# Changing a minibinder against a CheX-like domain

A proline in one of the target's strands was the landmark of this site, with aromatic and aliphatic side chains of the starting binder gathered around its ring. The target was a chemotaxis phosphatase CheX-like domain-containing protein from Alphaproteobacteria, and the design was a 79-residue minibinder.

Target sequence: MKLEFAKMIKDSVQELFEAYMPVEVTPGPMVSKKEADPYRPPDTEVTAVINFSGGIQGGVHLACPTHTAVELAASFADEDFKVISGEAGDAFGEMNNIIAGGLQTRLSDHYGSINLTPPTMITGTDYEMHYKTNFHSIKQYFKCDSGPFFVEFFFYIEGYAP

Starting binder: MILERILPAGGDDALLPKDPDLEVGRRYRVRIRFLNPDYLNAPSPPIYMQLTADDEGIRVPIALPPGESARVSVLRRVD

A model of the two together, with the target as the first chain:
Amino acid sequence: MKLEFAKMIKDSVQELFEAYMPVEVTPGPMVSKKEADPYRPPDTEVTAVINFSGGIQGGVHLACPTHTAVELAASFADEDFKVISGEAGDAFGEMNNIIAGGLQTRLSDHYGSINLTPPTMITGTDYEMHYKTNFHSIKQYFKCDSGPFFVEFFFYIEGYAP
Amino acid sequence: MILERILPAGGDDALLPKDPDLEVGRRYRVRIRFLNPDYLNAPSPPIYMQLTADDEGIRVPIALPPGESARVSVLRRVD
């Protein structure tokens, strides 16, 4: 199950890069959370968040250093950005919307209808996010010329067996 | 630090083999560093987890690409 979800993440990210980006992306390590451990949201400089509701509760984090986020947003929007706010933030958020939509499509046949929130951007250092639900977590790392990033699928699915 | 190992790519989880210094049933603070320099210091620093030792060792929930490895350090018991 973990490897199947990791494949869905990899395929969704590959589709984003093939459709919108002139750069190659390479999958790296996958890291999952042990079921007994508390879920901890990303602790990175930039995170775009999309939440799922319906058949799956949870969401998708697109997370990376600031410089990677600026360069990815610039490549996606075909613009010249210097900071990760405003139009660059909107572009980075839309990248995660596309990734989460790819997961939604792959998951809906098995788990039913899934609703997505609009993307939310979280920037800065030393922030903490707290979720009430102890989610499962699959982080898939990637690299590209703009730098490393990861995509985390965090989820609660009744009856999930890792 | 109790012990440290370099774990190669394999399967769904990496296994840190059993060792007399690890007590079965106890939880340990574990540090994971990917050895591929493309992932050093970004987007995350070393990964920390609390993992339980069983009779085969510690199952570390990472999957590495072929030919890659990770340094796994068992820092201390936490329970």

That proline, target P29, met binder F34, Y39, L64 and P65. Beside it, binder P61 and A63 formed backbone hydrogen bonds with target S32 and M30, while binder aspartates paired with target K2, K34 and K143.

All structures were computer-generated, and the effects on binding were predicted from them, not measured. Each step changed the best design so far, called the reference, and was compared with it.

## Step 1: F34Y+I62M

F34Y+I62M was predicted to bind far worse. In the reference, binder F34 reached from a strand to target P29, V31 and Y141, and binder loop residue I62 also leaned on target V31. The variant could not be placed with confidence. An added hydroxyl or a longer, flexible methionine may have suited this nonpolar patch poorly.

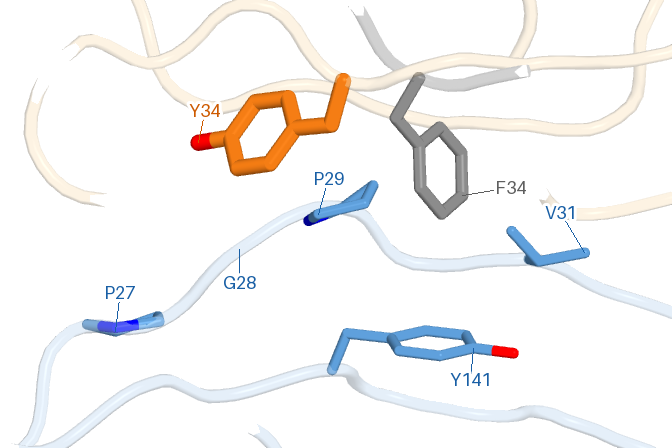
F34Y near target P29, V31 and Y141, with the old side chain gray, the new one orange and target residues blue. Each close-up shows one of several predicted models, with close polar atoms joined by dashes; the text goes by what most predictions agree on, which may be fewer bonds.

## Step 2: R27I+R59L+P61N

By the model, R27I+R59L+P61N was much less likely to bind. On the binder's strands, R27 had formed a salt bridge with target D37, and R59 a backbone hydrogen bond with target K34. Binder P61 had rested against target S32 and K34. No reliable pose emerged, so losing the charge pair or proline's rigidity is only a possible cause.

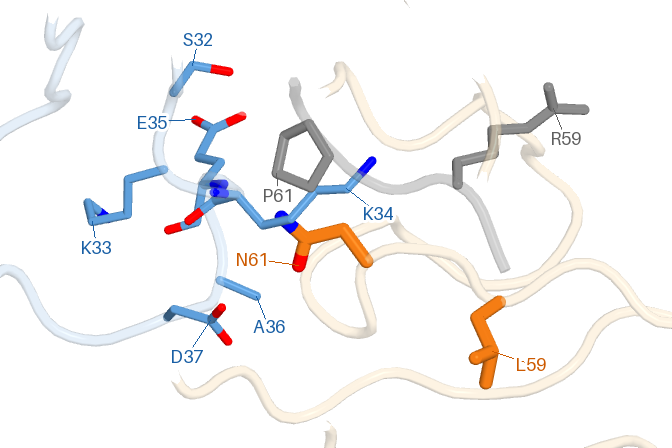
P61N and R59L, with the variant laid onto the earlier pose beside target S32 through D37.

## Step 3: F34Y+Q50F+E68K

F34Y+Q50F+E68K was predicted to be severely damaging. Binder Q50, on a strand, and E68, in a loop, had only grazed target D37 and P29, respectively. Again the pose was uncertain. Sharing F34Y with step 1 casts suspicion on the tyrosine, though it was never tested alone.

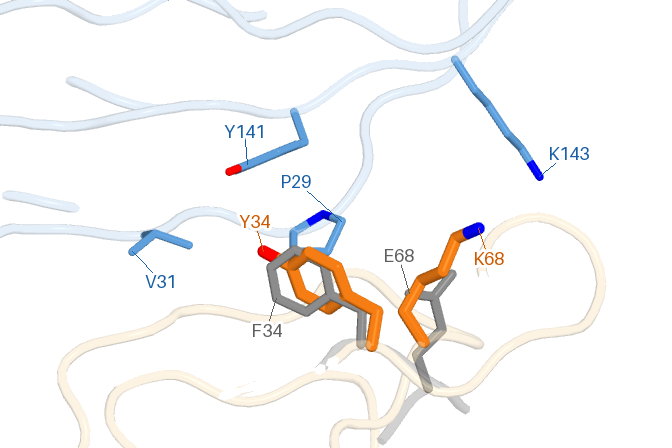
F34Y and E68K, with the variant laid onto the earlier pose near target P29, V31, Y141 and K143.

## Step 4: D13E

D13E was predicted to improve binding greatly and became the reference. The binder's loop aspartate had paired with target K2 and K34, whereas glutamate kept only the K2 bridge.

Elsewhere, binder I47 gained contact with target V31, and binder Y48 and M49 with target K33. The bridge to target D37 disappeared, as did packing against target K34. The longer acid may have let the binder settle differently, but the contacts do not clearly explain so large a gain.

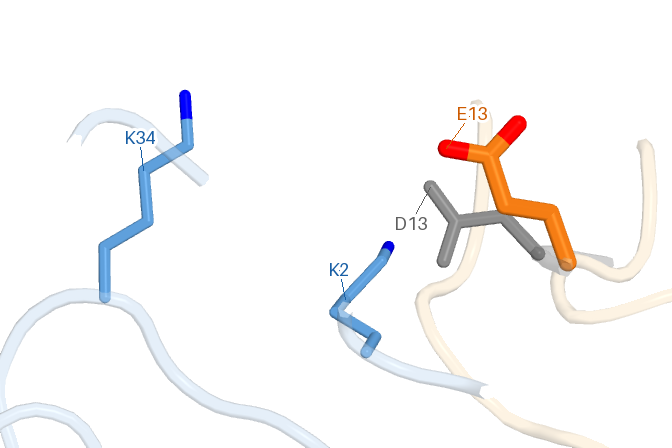
D13E with target K2 and K34.

## Step 5: P43L+P45F

With P43L+P45F, the design was predicted to bind worse. Binder loop residue P43 had nestled among target T44, C64, P65, P148, F149 and F150, while leucine reached just P65, Y141 and P148. Binder P45 had touched target P42, but phenylalanine merely brushed target D43. The contacts with target K33 also went. Compact prolines may have shaped this loop better than bulkier residues could.

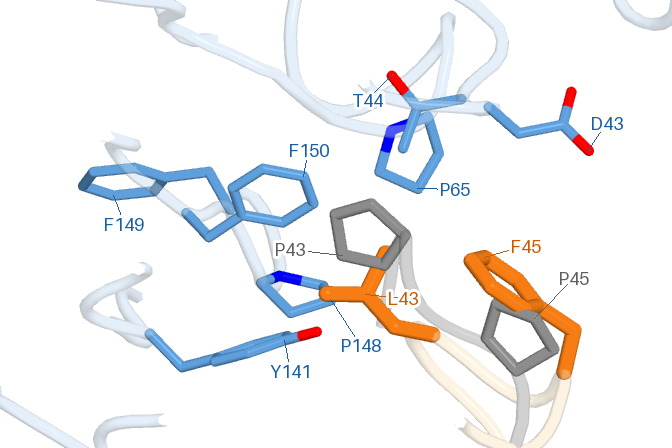
P43L and P45F near target D43, P65, Y141 and P148.

## Step 6: D38E+P43I+S44Q

D38E+P43I+S44Q was predicted to impair binding. Binder E38 preserved the loop's salt bridge to target K143, but I43 found no steady partner. Binder Q44 gave up serine's hydrogen bond to target Y141 and only skimmed target D43. With the charge pair intact, positions 43 and 44 seem the likelier causes.

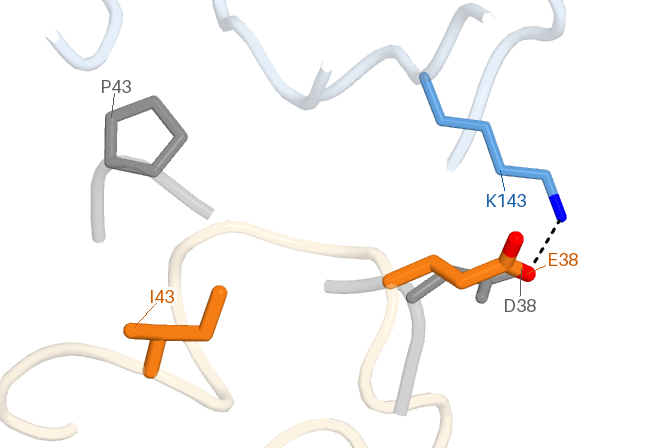
P43I and D38E near target K143, with the old binder laid onto the new pose.

## Step 7: F34P+D38P+Y39D

The model rated F34P+D38P+Y39D less likely to bind. Binder P34 retained target P29 but lost V31 and Y141. Binder D38 had paired with target K143, and binder Y39 had covered target G28, P29, Y141 and K143; neither replacement held a steady contact. The pose shifted, and binder E13 left target K2. Removing both aromatic rings probably stripped away useful packing.

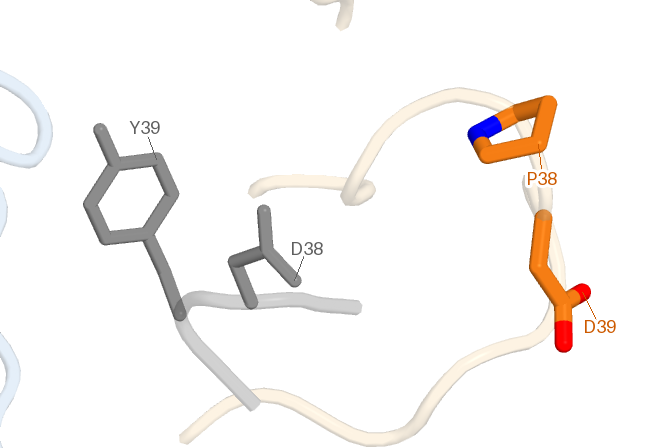
Y39D and D38P, with the old binder laid onto the new pose and no target residue close enough to draw.

## Step 8: A63L

A63L alone was predicted to bind far worse. Like alanine, leucine at this loop position lay against target M30 and kept their backbone hydrogen bond. Only binder Y48's bond to target K33 was lost. Crowding beside the paired backbones is plausible, although the contacts leave the size of the drop unexplained.

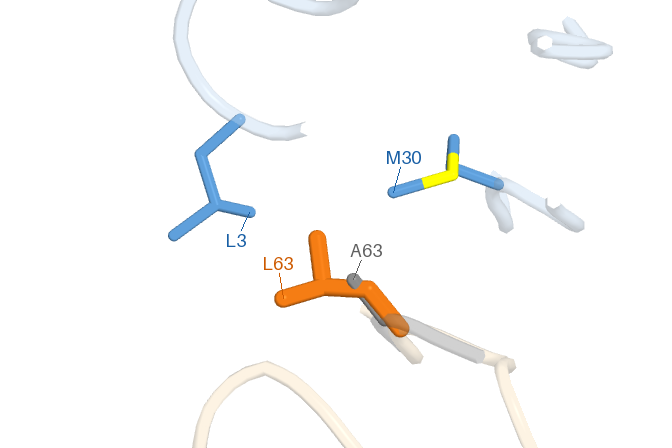
A63L beside target L3 and M30.

## Step 9: A42S+Y48E+I62V

A42S+Y48E+I62V was predicted to be advantageous, and all three changes were carried forward. Binder loop position 42 traded packing on target P148 for a glancing contact with target D43. Binder E48, on a strand, kept the backbone hydrogen bond to target K33, and binder V62 still met target V31. An acid near a lysine or a smaller branched side chain might have helped, but no change was isolated.

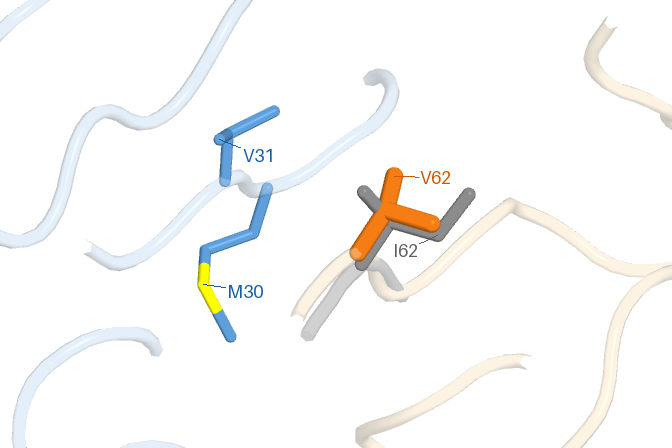
I62V beside target M30 and V31.

## Step 10: D38P+Y39N

D38P+Y39N was predicted to be damaging. Binder P38 touched target K143 and P148 but could not form a salt bridge. Binder N39 hydrogen-bonded to the backbone of target D145, abandoning tyrosine's broad contact around target P29 and Y141. The pose shifted, and binder F34 also lost target Y141. Restored bridges to target K34 and D37 apparently did not compensate.

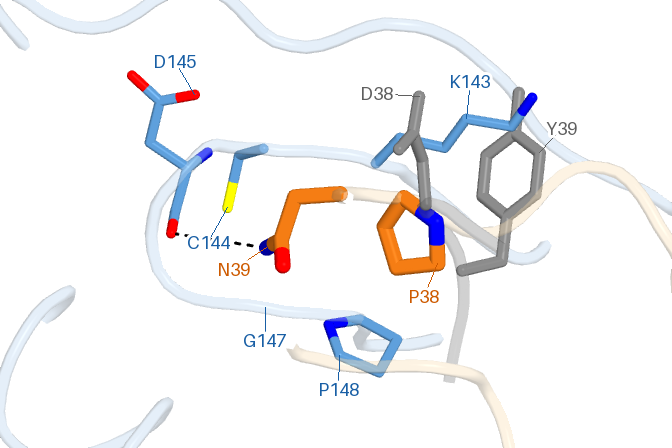
Y39N and D38P near target K143, D145 and P148, with the old binder laid onto the new pose.

## Step 11: I6V+A14T

I6V+A14T was predicted to be tolerated, with no clear gain, so the reference stayed. Neither binder strand position had steady contact with the target before or after, which probably explains the indifference.

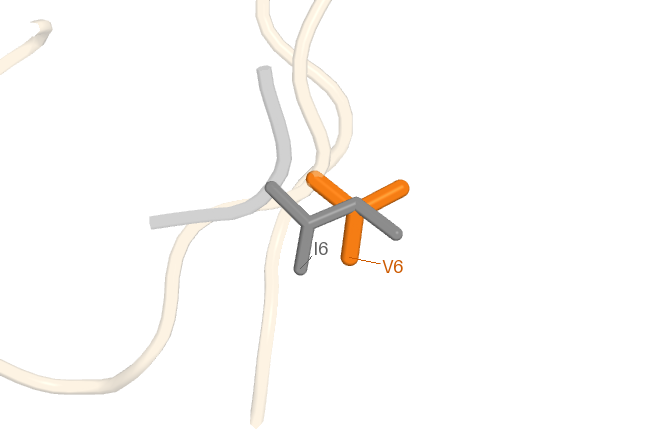
I6V, with no target residue close enough to draw.

## Step 12: P61Q

P61Q made binding less likely, by the model. Glutamine kept this loop's backbone bond to target S32 and added a hydrogen bond to target K2, but binder V62 came away from target V31. Proline's restricted backbone may have been holding its neighbor in place.

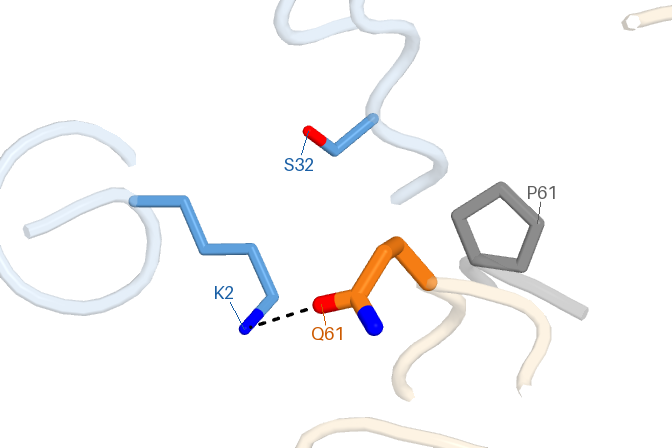
P61Q with target K2 and S32.

## Step 13: P61L

P61L was predicted to impair binding sharply. Leucine touched target K2, S32 and K34 and preserved the backbone bond. Binder V62 again lost target V31, although binder I32 now reached it. Together with steps 2 and 12, this suggests that proline's geometry mattered more than extra side-chain contact.

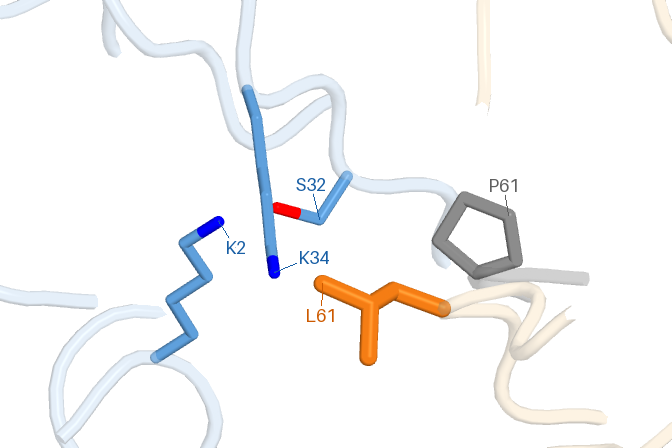
P61L with target K2, S32 and K34.

## Step 14: Q50K

Q50K left predicted binding about the same and was not kept. Neither side chain at this binder strand position engaged the target steadily, so the added charge evidently found no partner in target D37. A new hydrogen bond from binder S42 to target D43 brought no clear benefit.

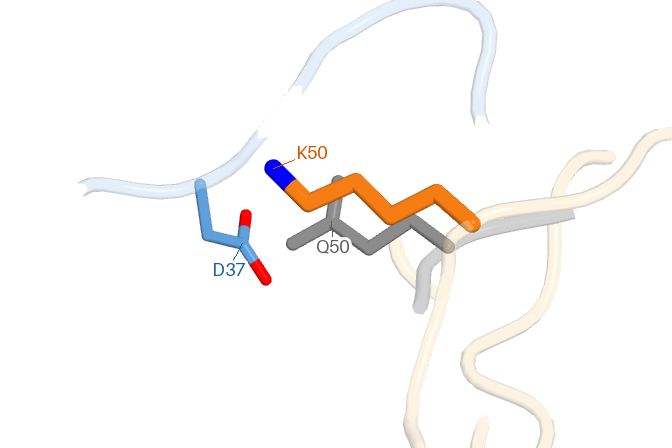
Q50K near target D37.

## Step 15: P37E+N41G

P37E+N41G was predicted to bind better and became the reference. Neither binder loop position had made steady contact, and afterward G41 only brushed target P65 and P148.

Elsewhere, binder E13 and L51 regained target K34, and binder R27 regained target D37, while contacts with target K33 and P42 were lost. A more flexible loop may have allowed this rearrangement, but the two changes cannot be separated.

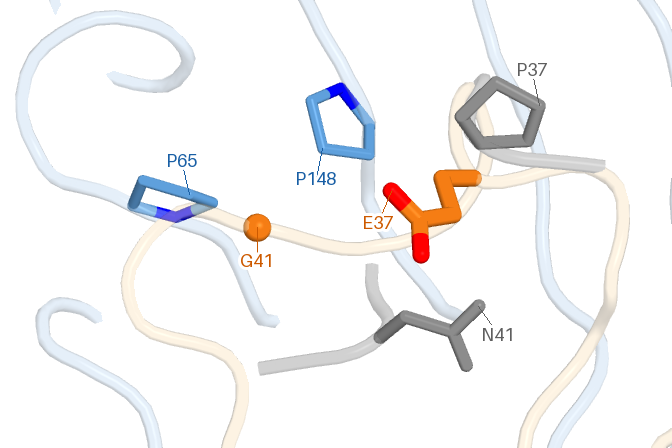
N41G and P37E with target P65 and P148, the old binder laid onto the new pose.

## What this target wants from a binder

The best design overall carried D13E+P37E+N41G+A42S+Y48E+I62V. It was predicted to bind far better than the start, with a confidently modelled interface.

Final binder: MILERILPAGGDEALLPKDPDLEVGRRYRVRIRFLNEDYLGSPSPPIEMQLTADDEGIRVPVALPPGESARVSVLRRVD

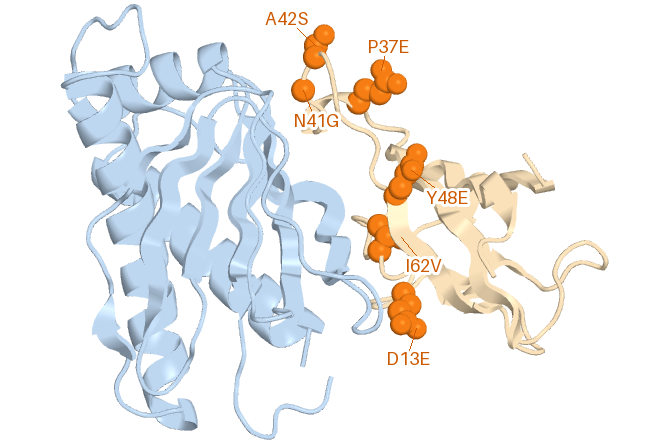
The final complex, with the target pale blue, the binder pale orange and side chains that differ from the start as orange spheres.

The predictions favored aromatic binder residues F34 and Y39 over target P29 and Y141. They also favored a compact stretch of binder P61, V62 and A63 along target M30 to S32, held by backbone hydrogen bonds. Around this core, the preferred design set binder acids D12, E13 and D38 against target K2, K34 and K143, and binder R27 against target D37. Glutamate at binder position 13 gave the only gain traced to a single change.

The predictions disfavored leucine at binder position 63 and every replacement tried for binder P61, even when the backbone bonds survived. On the weaker evidence of combined changes, they also argued against altering binder F34, Y39 or P43.